Scientist: The target is the bacterial UPF0102 protein SAMN02745216_03194. Its site is a helical stretch with neighbouring loops, mixing hydrophobic and positively charged side chains.

The target sequence is MKSDHKARGSRGEELAALFLKKQGYKILETNYRCALGEIDIIARHKKVLAFVEVKTRTSTAFGHPKSAVTPKKQRKISMVALEYLKRNRKLGQAARFDVVSVLSDGEDPKIEIIQNAFELAYP

The starting minibinder, of 93 residues, is SEREEAVQAAFDALLRGEGFEYTESGVVVKFALKDGILYPEMYEKDKNGEYVKALDPQEMPVKSDDELEFNLEVFMFLFAIVVKQWERAMAAQ

Folding the sequences together gives this model.
Amino acid sequence: MKSDHKARGSRGEELAALFLKKQGYKILETNYRCALGEIDIIARHKKVLAFVEVKTRTSTAFGHPKSAVTPKKQRKISMVALEYLKRNRKLGQAARFDVVSVLSDGEDPKIEIIQNAFELAYP
Amino acid sequence: SEREEAVQAAFDALLRGEGFEYTESGVVVKFALKDGILYPEMYEKDKNGEYVKALDPQEMPVKSDDELEFNLEVFMFLFAIVVKQWERAMAAQ
């Protein structure tokens, strides 16, 4: 059963992927899932693996901050990223977390990339 | 290292049907294995000395001893990151 909510979310991720390609990202995975959770897009930008979260918004009526990611959410995303890195034998490779904000408040969506919104700090 | 030894100790304890707990600085990780499902938990001390969840609850089906060990290594790696974050936050206060 399809819904307008699902179709709108998928549209935002499609726009994000196209925009990332224009910015020089090579898309490796979309909608990556494992037992630990999900990552919207995994891409390579130059020599760095970028784990990307897509945020779709329909309004910024209150001047919403662009990209705050709480420590708890950072840890959830890090957990999935570590699973990916270990499974693909890429632990130790340079990696970062990017956010793509898609503002869809009409016919002309605005897209922004916040590179390195937080860093995977290896111990 | 102590964390690598903790992975081995957790693996051995879980296979015996025991729980496992490991603490470093203000952070605690706990593991339980029940009916083929790994239940990892992680807690950190807040400024009042109270432990609060560092992660949302997780349930991880594991199909083999190799999968169990793999997931324990992932969580202990994450634990090390959380310890470093906690120590930095405490040093900044």
């Amino acid at each position: 059963m399809k819904s307008d909510h699902k179709a709108r979310g998928s549209r935002g991720e499609e726009l994000a992927a196209l925009f990332l390609k224009k910015q020089g990202y090579k898309i490796l995975e979309t909608n990556y899932r494992c037992a630990l959770g999900e990552i919207d897009i995994i891409a390579r930008h130059k020599k760095v693996l970028a784990f990307v979260e897509v945020k779709t918004r329909t309004s910024t009526a209150f001047g919403h901050p662009k990209s705050a990611v709480t420590p708890k959410k950072q840890r959830k995303i890090s957990m999935v990223a570590l699973e990916y890195l270990k499974r693909n034998r890429k632990l130790g490779q340079a990696a970062r977390f990017d956010v793509v904000s898609v503002l869809s408040d009409g016919e002309d969506p605005k897209i922004e990339i916040i590179q390195n919104a937080f860093e995977l700090a290896y111990p | 290292s102590e964390r690598e030894e903790a992975v081995q100790a957790a693996f051995d304890a879980l296979l015996r049907g025991e729980g496992f707990e490991y603490t470093e600085s203000g952070v605690v990780v706990k593991f339980a294995l029940k009916d083929g499902i790994l239940y990892p938990e992680m807690y950190e001390k807040d400024k009042n000395g109270e432990y609060v969840k560092a992660l949302d609850p997780q349930e991880m089906p594991v199909k083999s001893d190799d999968e169990l060990e793999f997931n324990l290594e992932v969580f202990m790696f994450l634990f090390a990151i959380v310890v470093k974050q906690w120590e930095r936050a405490m040093a900044a206060q």

Colleague: The binder meets that site through its second helix, strands and a loop. Every structure and binding outcome here is computed, with nothing measured.

Scientist: What happens on changing the binder's lysine 53 to aspartate and phenylalanine 77 to methionine?

Colleague: Predicted binding is far stronger, and this mutant becomes the running best. Residue 77 keeps target Leu82 but trades Tyr122 and Pro123 for Lys86 and Leu91. Residue 53 only grazes target Lys72 either way. Flexible methionine may fit better, and aspartate may suit the positive surroundings, but their contributions can't be separated.

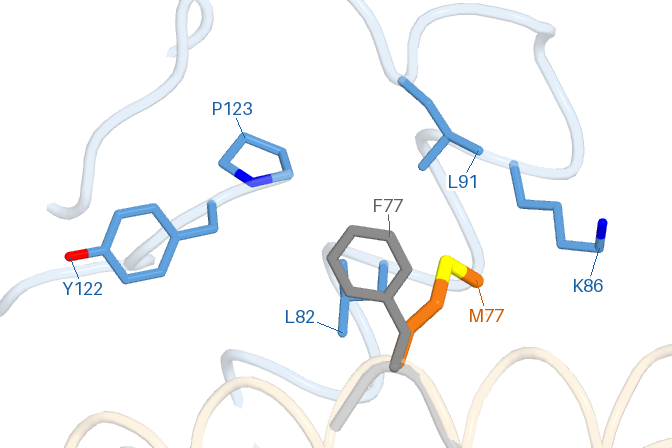
Phenylalanine 77 (old, gray) to methionine (new, orange), with target Leu82, Lys86, Leu91, Tyr122 and Pro123 in blue. Only one of the repeated predictions is pictured each time, with dashes for its possible hydrogen bonds; some don't hold up in repeat predictions, and the text doesn't count them.

Scientist: And proline 40 to leucine?

Colleague: It ranks better and is kept. Proline has no stable target contact, while leucine brushes target Leu36. Leucine generally suits a strand better, so the benefit may be structural.

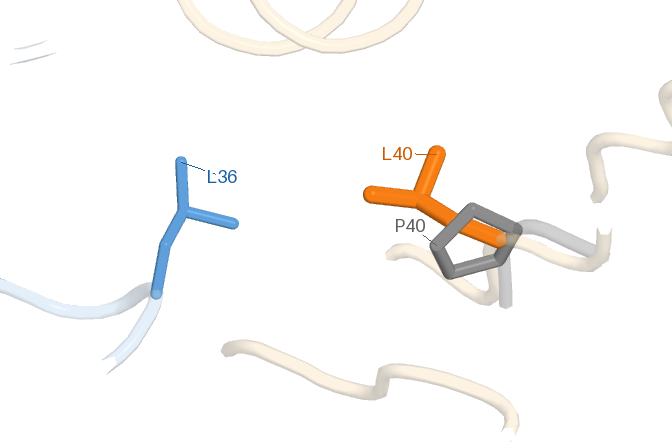
Proline 40 to leucine, with target Leu36.

Scientist: What about leucine 55 to glutamate with leucine 78 to alanine?

Colleague: That mutant is predicted to bind far worse and is dropped. Glu55, in the binder's loop, gains salt bridges to target Arg75 and Lys76. However, helix residue 78 loses target Arg75, and binder Gln58 loses target Lys76 and Met79. The new charge pairs apparently don't compensate.

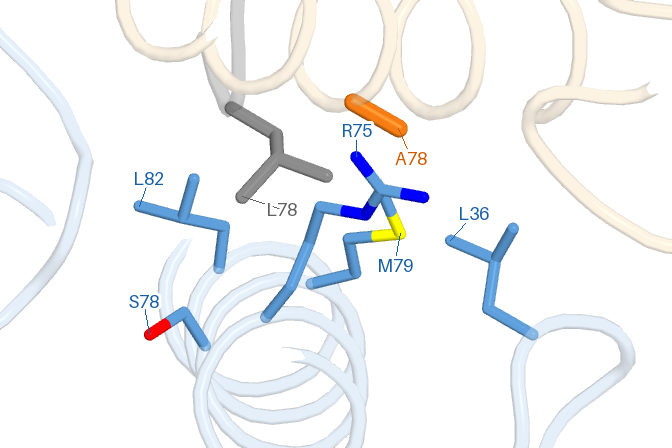
Leucine 78 to alanine, with target Leu36, Arg75 and Met79.

Scientist: Methionine 77 to leucine, plus lysine 84 to arginine?

Colleague: It ranks about the same, so neither stays. Binder Arg84 hydrogen-bonds to the backbone of target Tyr122, while residue 77 gives up target Lys86 and Tyr122. Gain and loss may cancel.

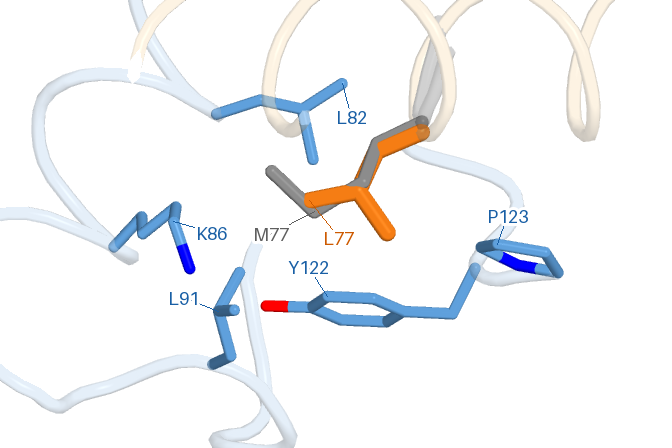
Methionine 77 to leucine, with target Leu82, Lys86, Leu91 and Tyr122.

Scientist: How does methionine 60 to isoleucine fare?

Colleague: Predicted binding is essentially unchanged, and the running best stands. Either hydrophobic side chain reaches from this strand to target Ala35 and Leu36.

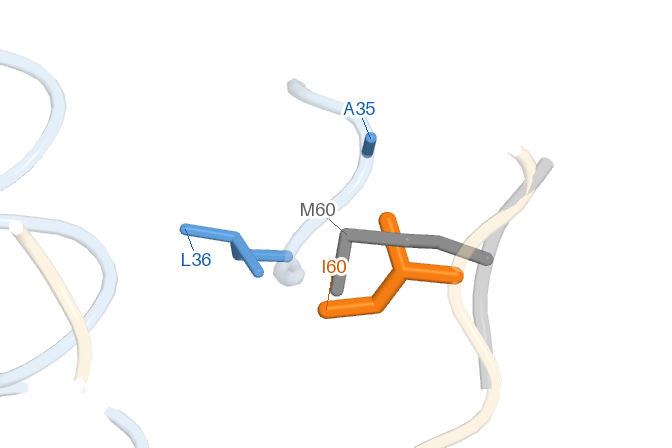
Methionine 60 to isoleucine, with target Ala35 and Leu36.

Scientist: And valine 74 to methionine?

Colleague: This is expected to be a weaker binder, so valine stays. The helix residue keeps target Leu36 and Leu82 but exchanges Glu83 for Met79. Despite new packing elsewhere, binder Gln58, Phe70 and Leu78 lose contacts with target Lys76, Glu83 and Arg75, respectively. The longer side chain may shift how the helix sits.

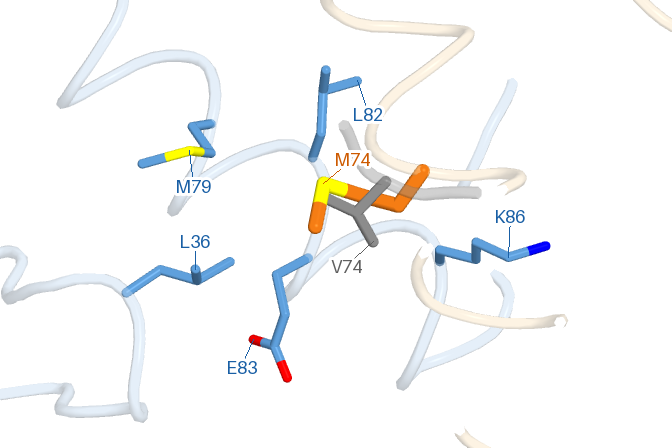
Valine 74 to methionine, with target Leu36, Met79, Leu82 and Glu83.

Scientist: What does leucine 78 to alanine do alone?

Colleague: It ranks level with the running best and isn't kept. Alanine loses target Arg75 but still meets Met79. The earlier large drop therefore seems to involve binder Glu55, alone or in combination.

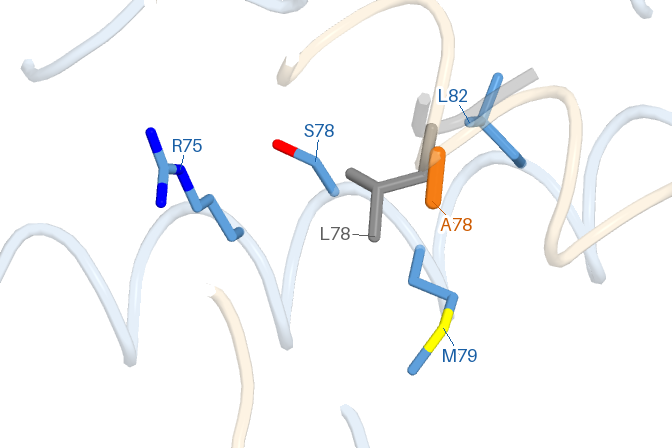
Leucine 78 to alanine, with target Arg75 and Met79.

Scientist: Methionine 60 to isoleucine together with phenylalanine 75 to isoleucine?

Colleague: The pair is predicted to bind better, and both carry forward. Residue 60 keeps its partners, while helix residue 75 eases away from target Met79. In the binder's loop, Leu55 gains packing against target Arg75 and Lys76, and Asp56 against target Lys72. Since Ile60 alone is neutral, the smaller Ile75 probably matters, perhaps by letting the binder settle differently.

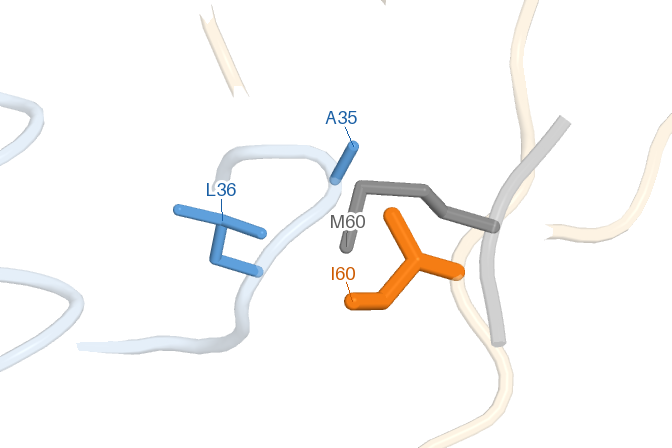
Methionine 60 to isoleucine, with target Ala35 and Leu36.

Scientist: What about aspartate 53 to glutamate and asparagine 71 to leucine?

Colleague: Predicted binding is similar, so neither is adopted. Binder Glu53 forms a salt bridge with target Lys72, and Leu71 adds target Ala35 alongside Leu36. Binder Asp56 loses its packing against that lysine, possibly offsetting the gains.

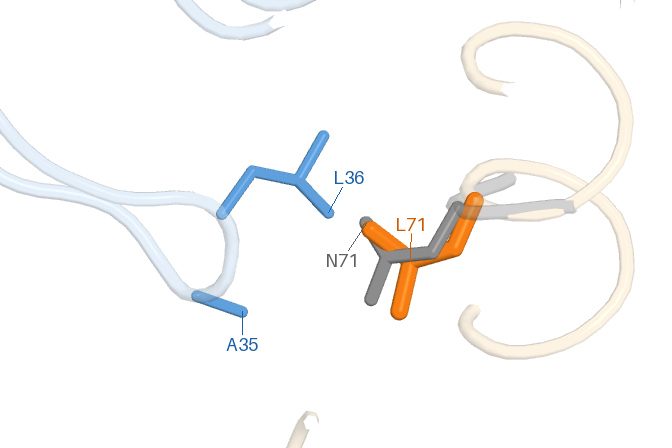
Asparagine 71 to leucine, with target Ala35 and Leu36.

Scientist: And glutamate 67 to glutamine with asparagine 71 to leucine?

Colleague: The ranking hardly moves, and the running best remains. Residue 67 goes from no stable contact to skimming target Ala35. Binder Leu71 again reaches that alanine, without evident benefit.

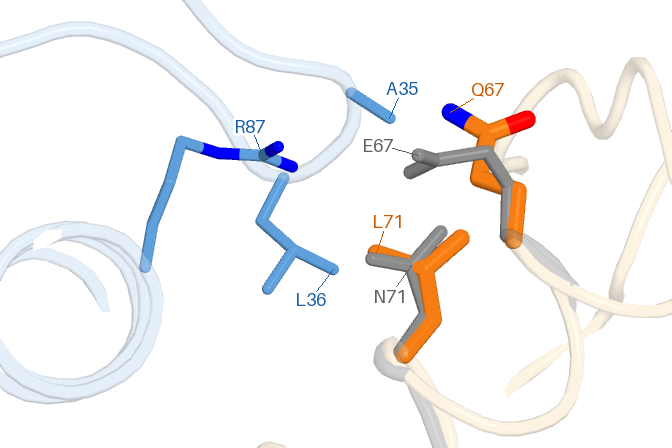
Asparagine 71 to leucine and glutamate 67 to glutamine, with target Ala35, Leu36 and Arg87.

Scientist: Aspartate 53 to glutamate, plus glutamate 73 to tryptophan?

Colleague: This mutant is expected to bind about as well and is set aside. Helix residue 73 still lies against target Lys86 but loses its salt bridge, while residue 53 gains one with target Lys72. These may balance.

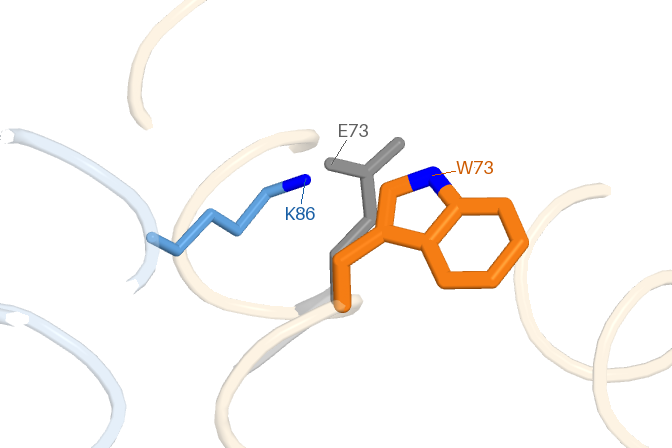
Glutamate 73 to tryptophan, with target Lys86.

Scientist: How about aspartate 56 to alanine and lysine 84 to phenylalanine?

Colleague: It ranks much the same, and neither is kept. Alanine gives up the salt bridge to target Lys72, while phenylalanine finds target Ala121. Either that bridge contributes little or the new packing replaces it.

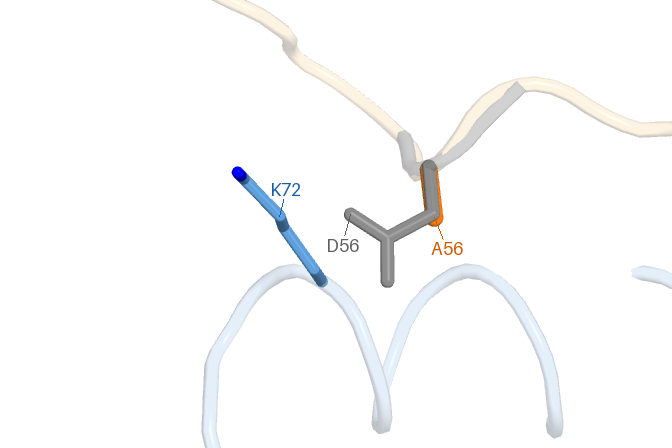
Aspartate 56 to alanine, with target Lys72.

Scientist: Glutamate 44 to arginine with glutamate 67 to tyrosine?

Colleague: Predicted binding holds steady, as does the running best. Strand residue 44 swaps its salt bridge with target Arg75 for a close approach of like charges, and residue 67 still lacks a stable partner. The contacts don't explain this tolerance.

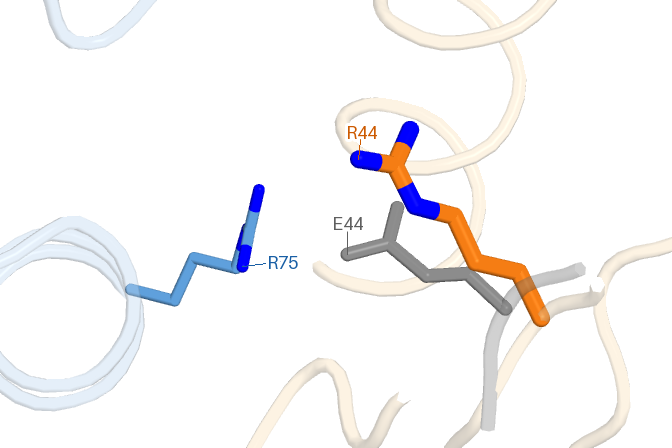
Glutamate 44 to arginine, with target Arg75.

Scientist: And glutamate 44 to aspartate with isoleucine 75 to lysine?

Colleague: That ranks far worse and is discarded. Beforehand, binder Glu44 pairs with target Arg75, and Ile75 lightly touches target Leu36 and Met79. The mutant can't be placed reliably on the target, so its contacts are unknown.

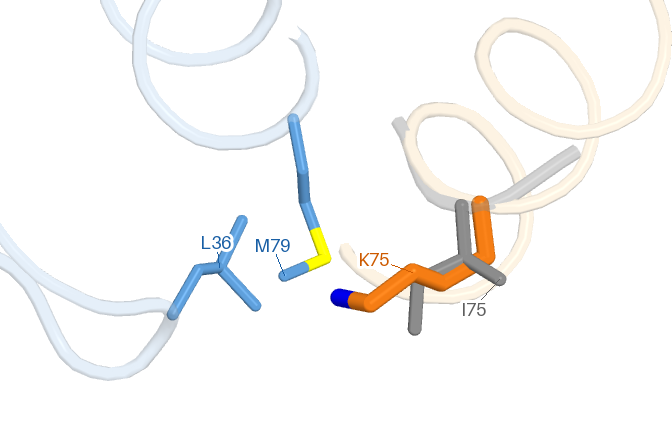
Isoleucine 75 to lysine, with target Leu36 and Met79.

Scientist: What does glutamate 44 to aspartate do by itself?

Colleague: It is predicted to bind about equally well and isn't retained. Aspartate preserves the salt bridge to target Arg75, and binder Arg88 gains one with target Glu119. This implicates binder Lys75 in the previous drop, plausibly because a charge is costly in hydrophobic surroundings.

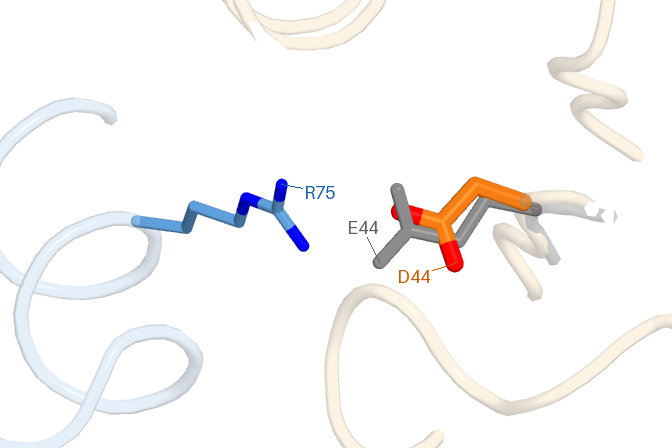
Glutamate 44 to aspartate, with target Arg75.

Scientist: And glutamate 73 to arginine?

Colleague: The ranking is about unchanged, so glutamate stays. Arginine loses the salt bridge but still rests against target Lys86, as tryptophan does. Packing may matter more than charge here.

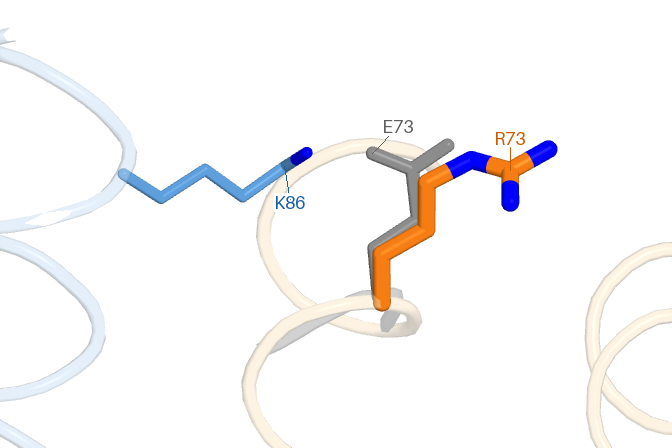
Glutamate 73 to arginine, with target Lys86.

Scientist: Valine 74 to isoleucine, plus glutamine 85 to glutamate?

Colleague: Predicted binding is comparable, and neither carries forward. Isoleucine, branched like valine, keeps target Leu36, Met79, Leu82 and Glu83 and adds Lys86. Helix residue 85 turns its hydrogen bond with target Arg75 into a salt bridge, with no evident net gain.

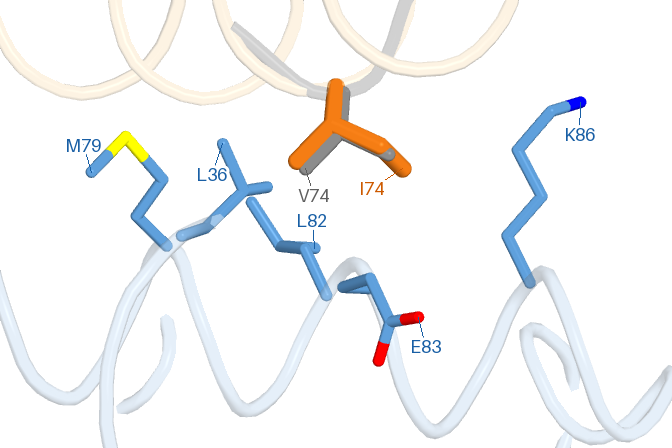
Valine 74 to isoleucine, with target Leu36, Met79, Leu82, Glu83 and Lys86.

Scientist: Which design ranks best overall?

Colleague: The one combining proline 40 to leucine, lysine 53 to aspartate, methionine 60 to isoleucine, phenylalanine 75 to isoleucine and phenylalanine 77 to methionine. It is predicted to bind far better than the start, with a confidently modelled interface.

Its sequence is SEREEAVQAAFDALLRGEGFEYTESGVVVKFALKDGILYLEMYEKDKNGEYVDALDPQEIPVKSDDELEFNLEVIMMLFAIVVKQWERAMAAQ

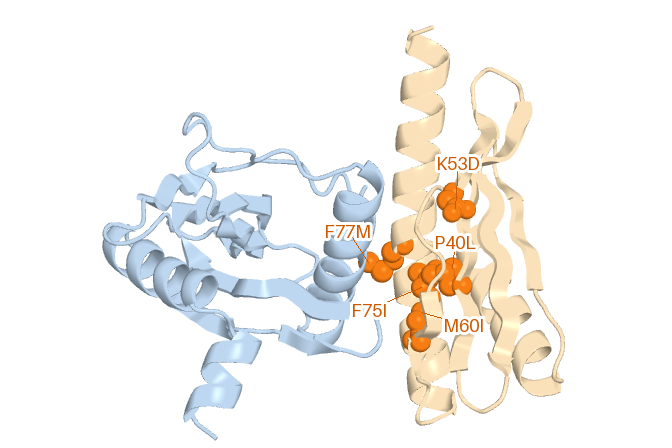
The whole final complex, with the target pale blue, the binder pale orange and side chains that differ from the start as orange spheres.

Scientist: So what does this target want from a binder?

Colleague: The predictions favor a hydrophobic helix face. Binder Phe70, Val74, Met77, Leu78, Ile81 and Val82 cover the target helix around Met79 and Leu82 and its neighbouring loops, while Ile60 meets target Ala35 and Leu36. Compact, branched side chains suit binder positions 74 and 75, and leucine suits 40. Methionine at 77 with aspartate at 53 is favored as a pair.

Around that face, binder Leu55 lies against target Arg75 and Lys76, and Gln85 and Gln58 hydrogen-bond to them. Binder Glu44, Asp56 and Glu73 pair with target Arg75, Lys72 and Lys86, respectively, but these salt bridges appear replaceable, and mutants with extra ones rank no better.

The predictions argue against methionine at binder position 74 and, less directly, against lysine at 75 or glutamate at 55, both seen only alongside another change. Well-fitted hydrophobic side chains appear to count for more here than added charge pairs.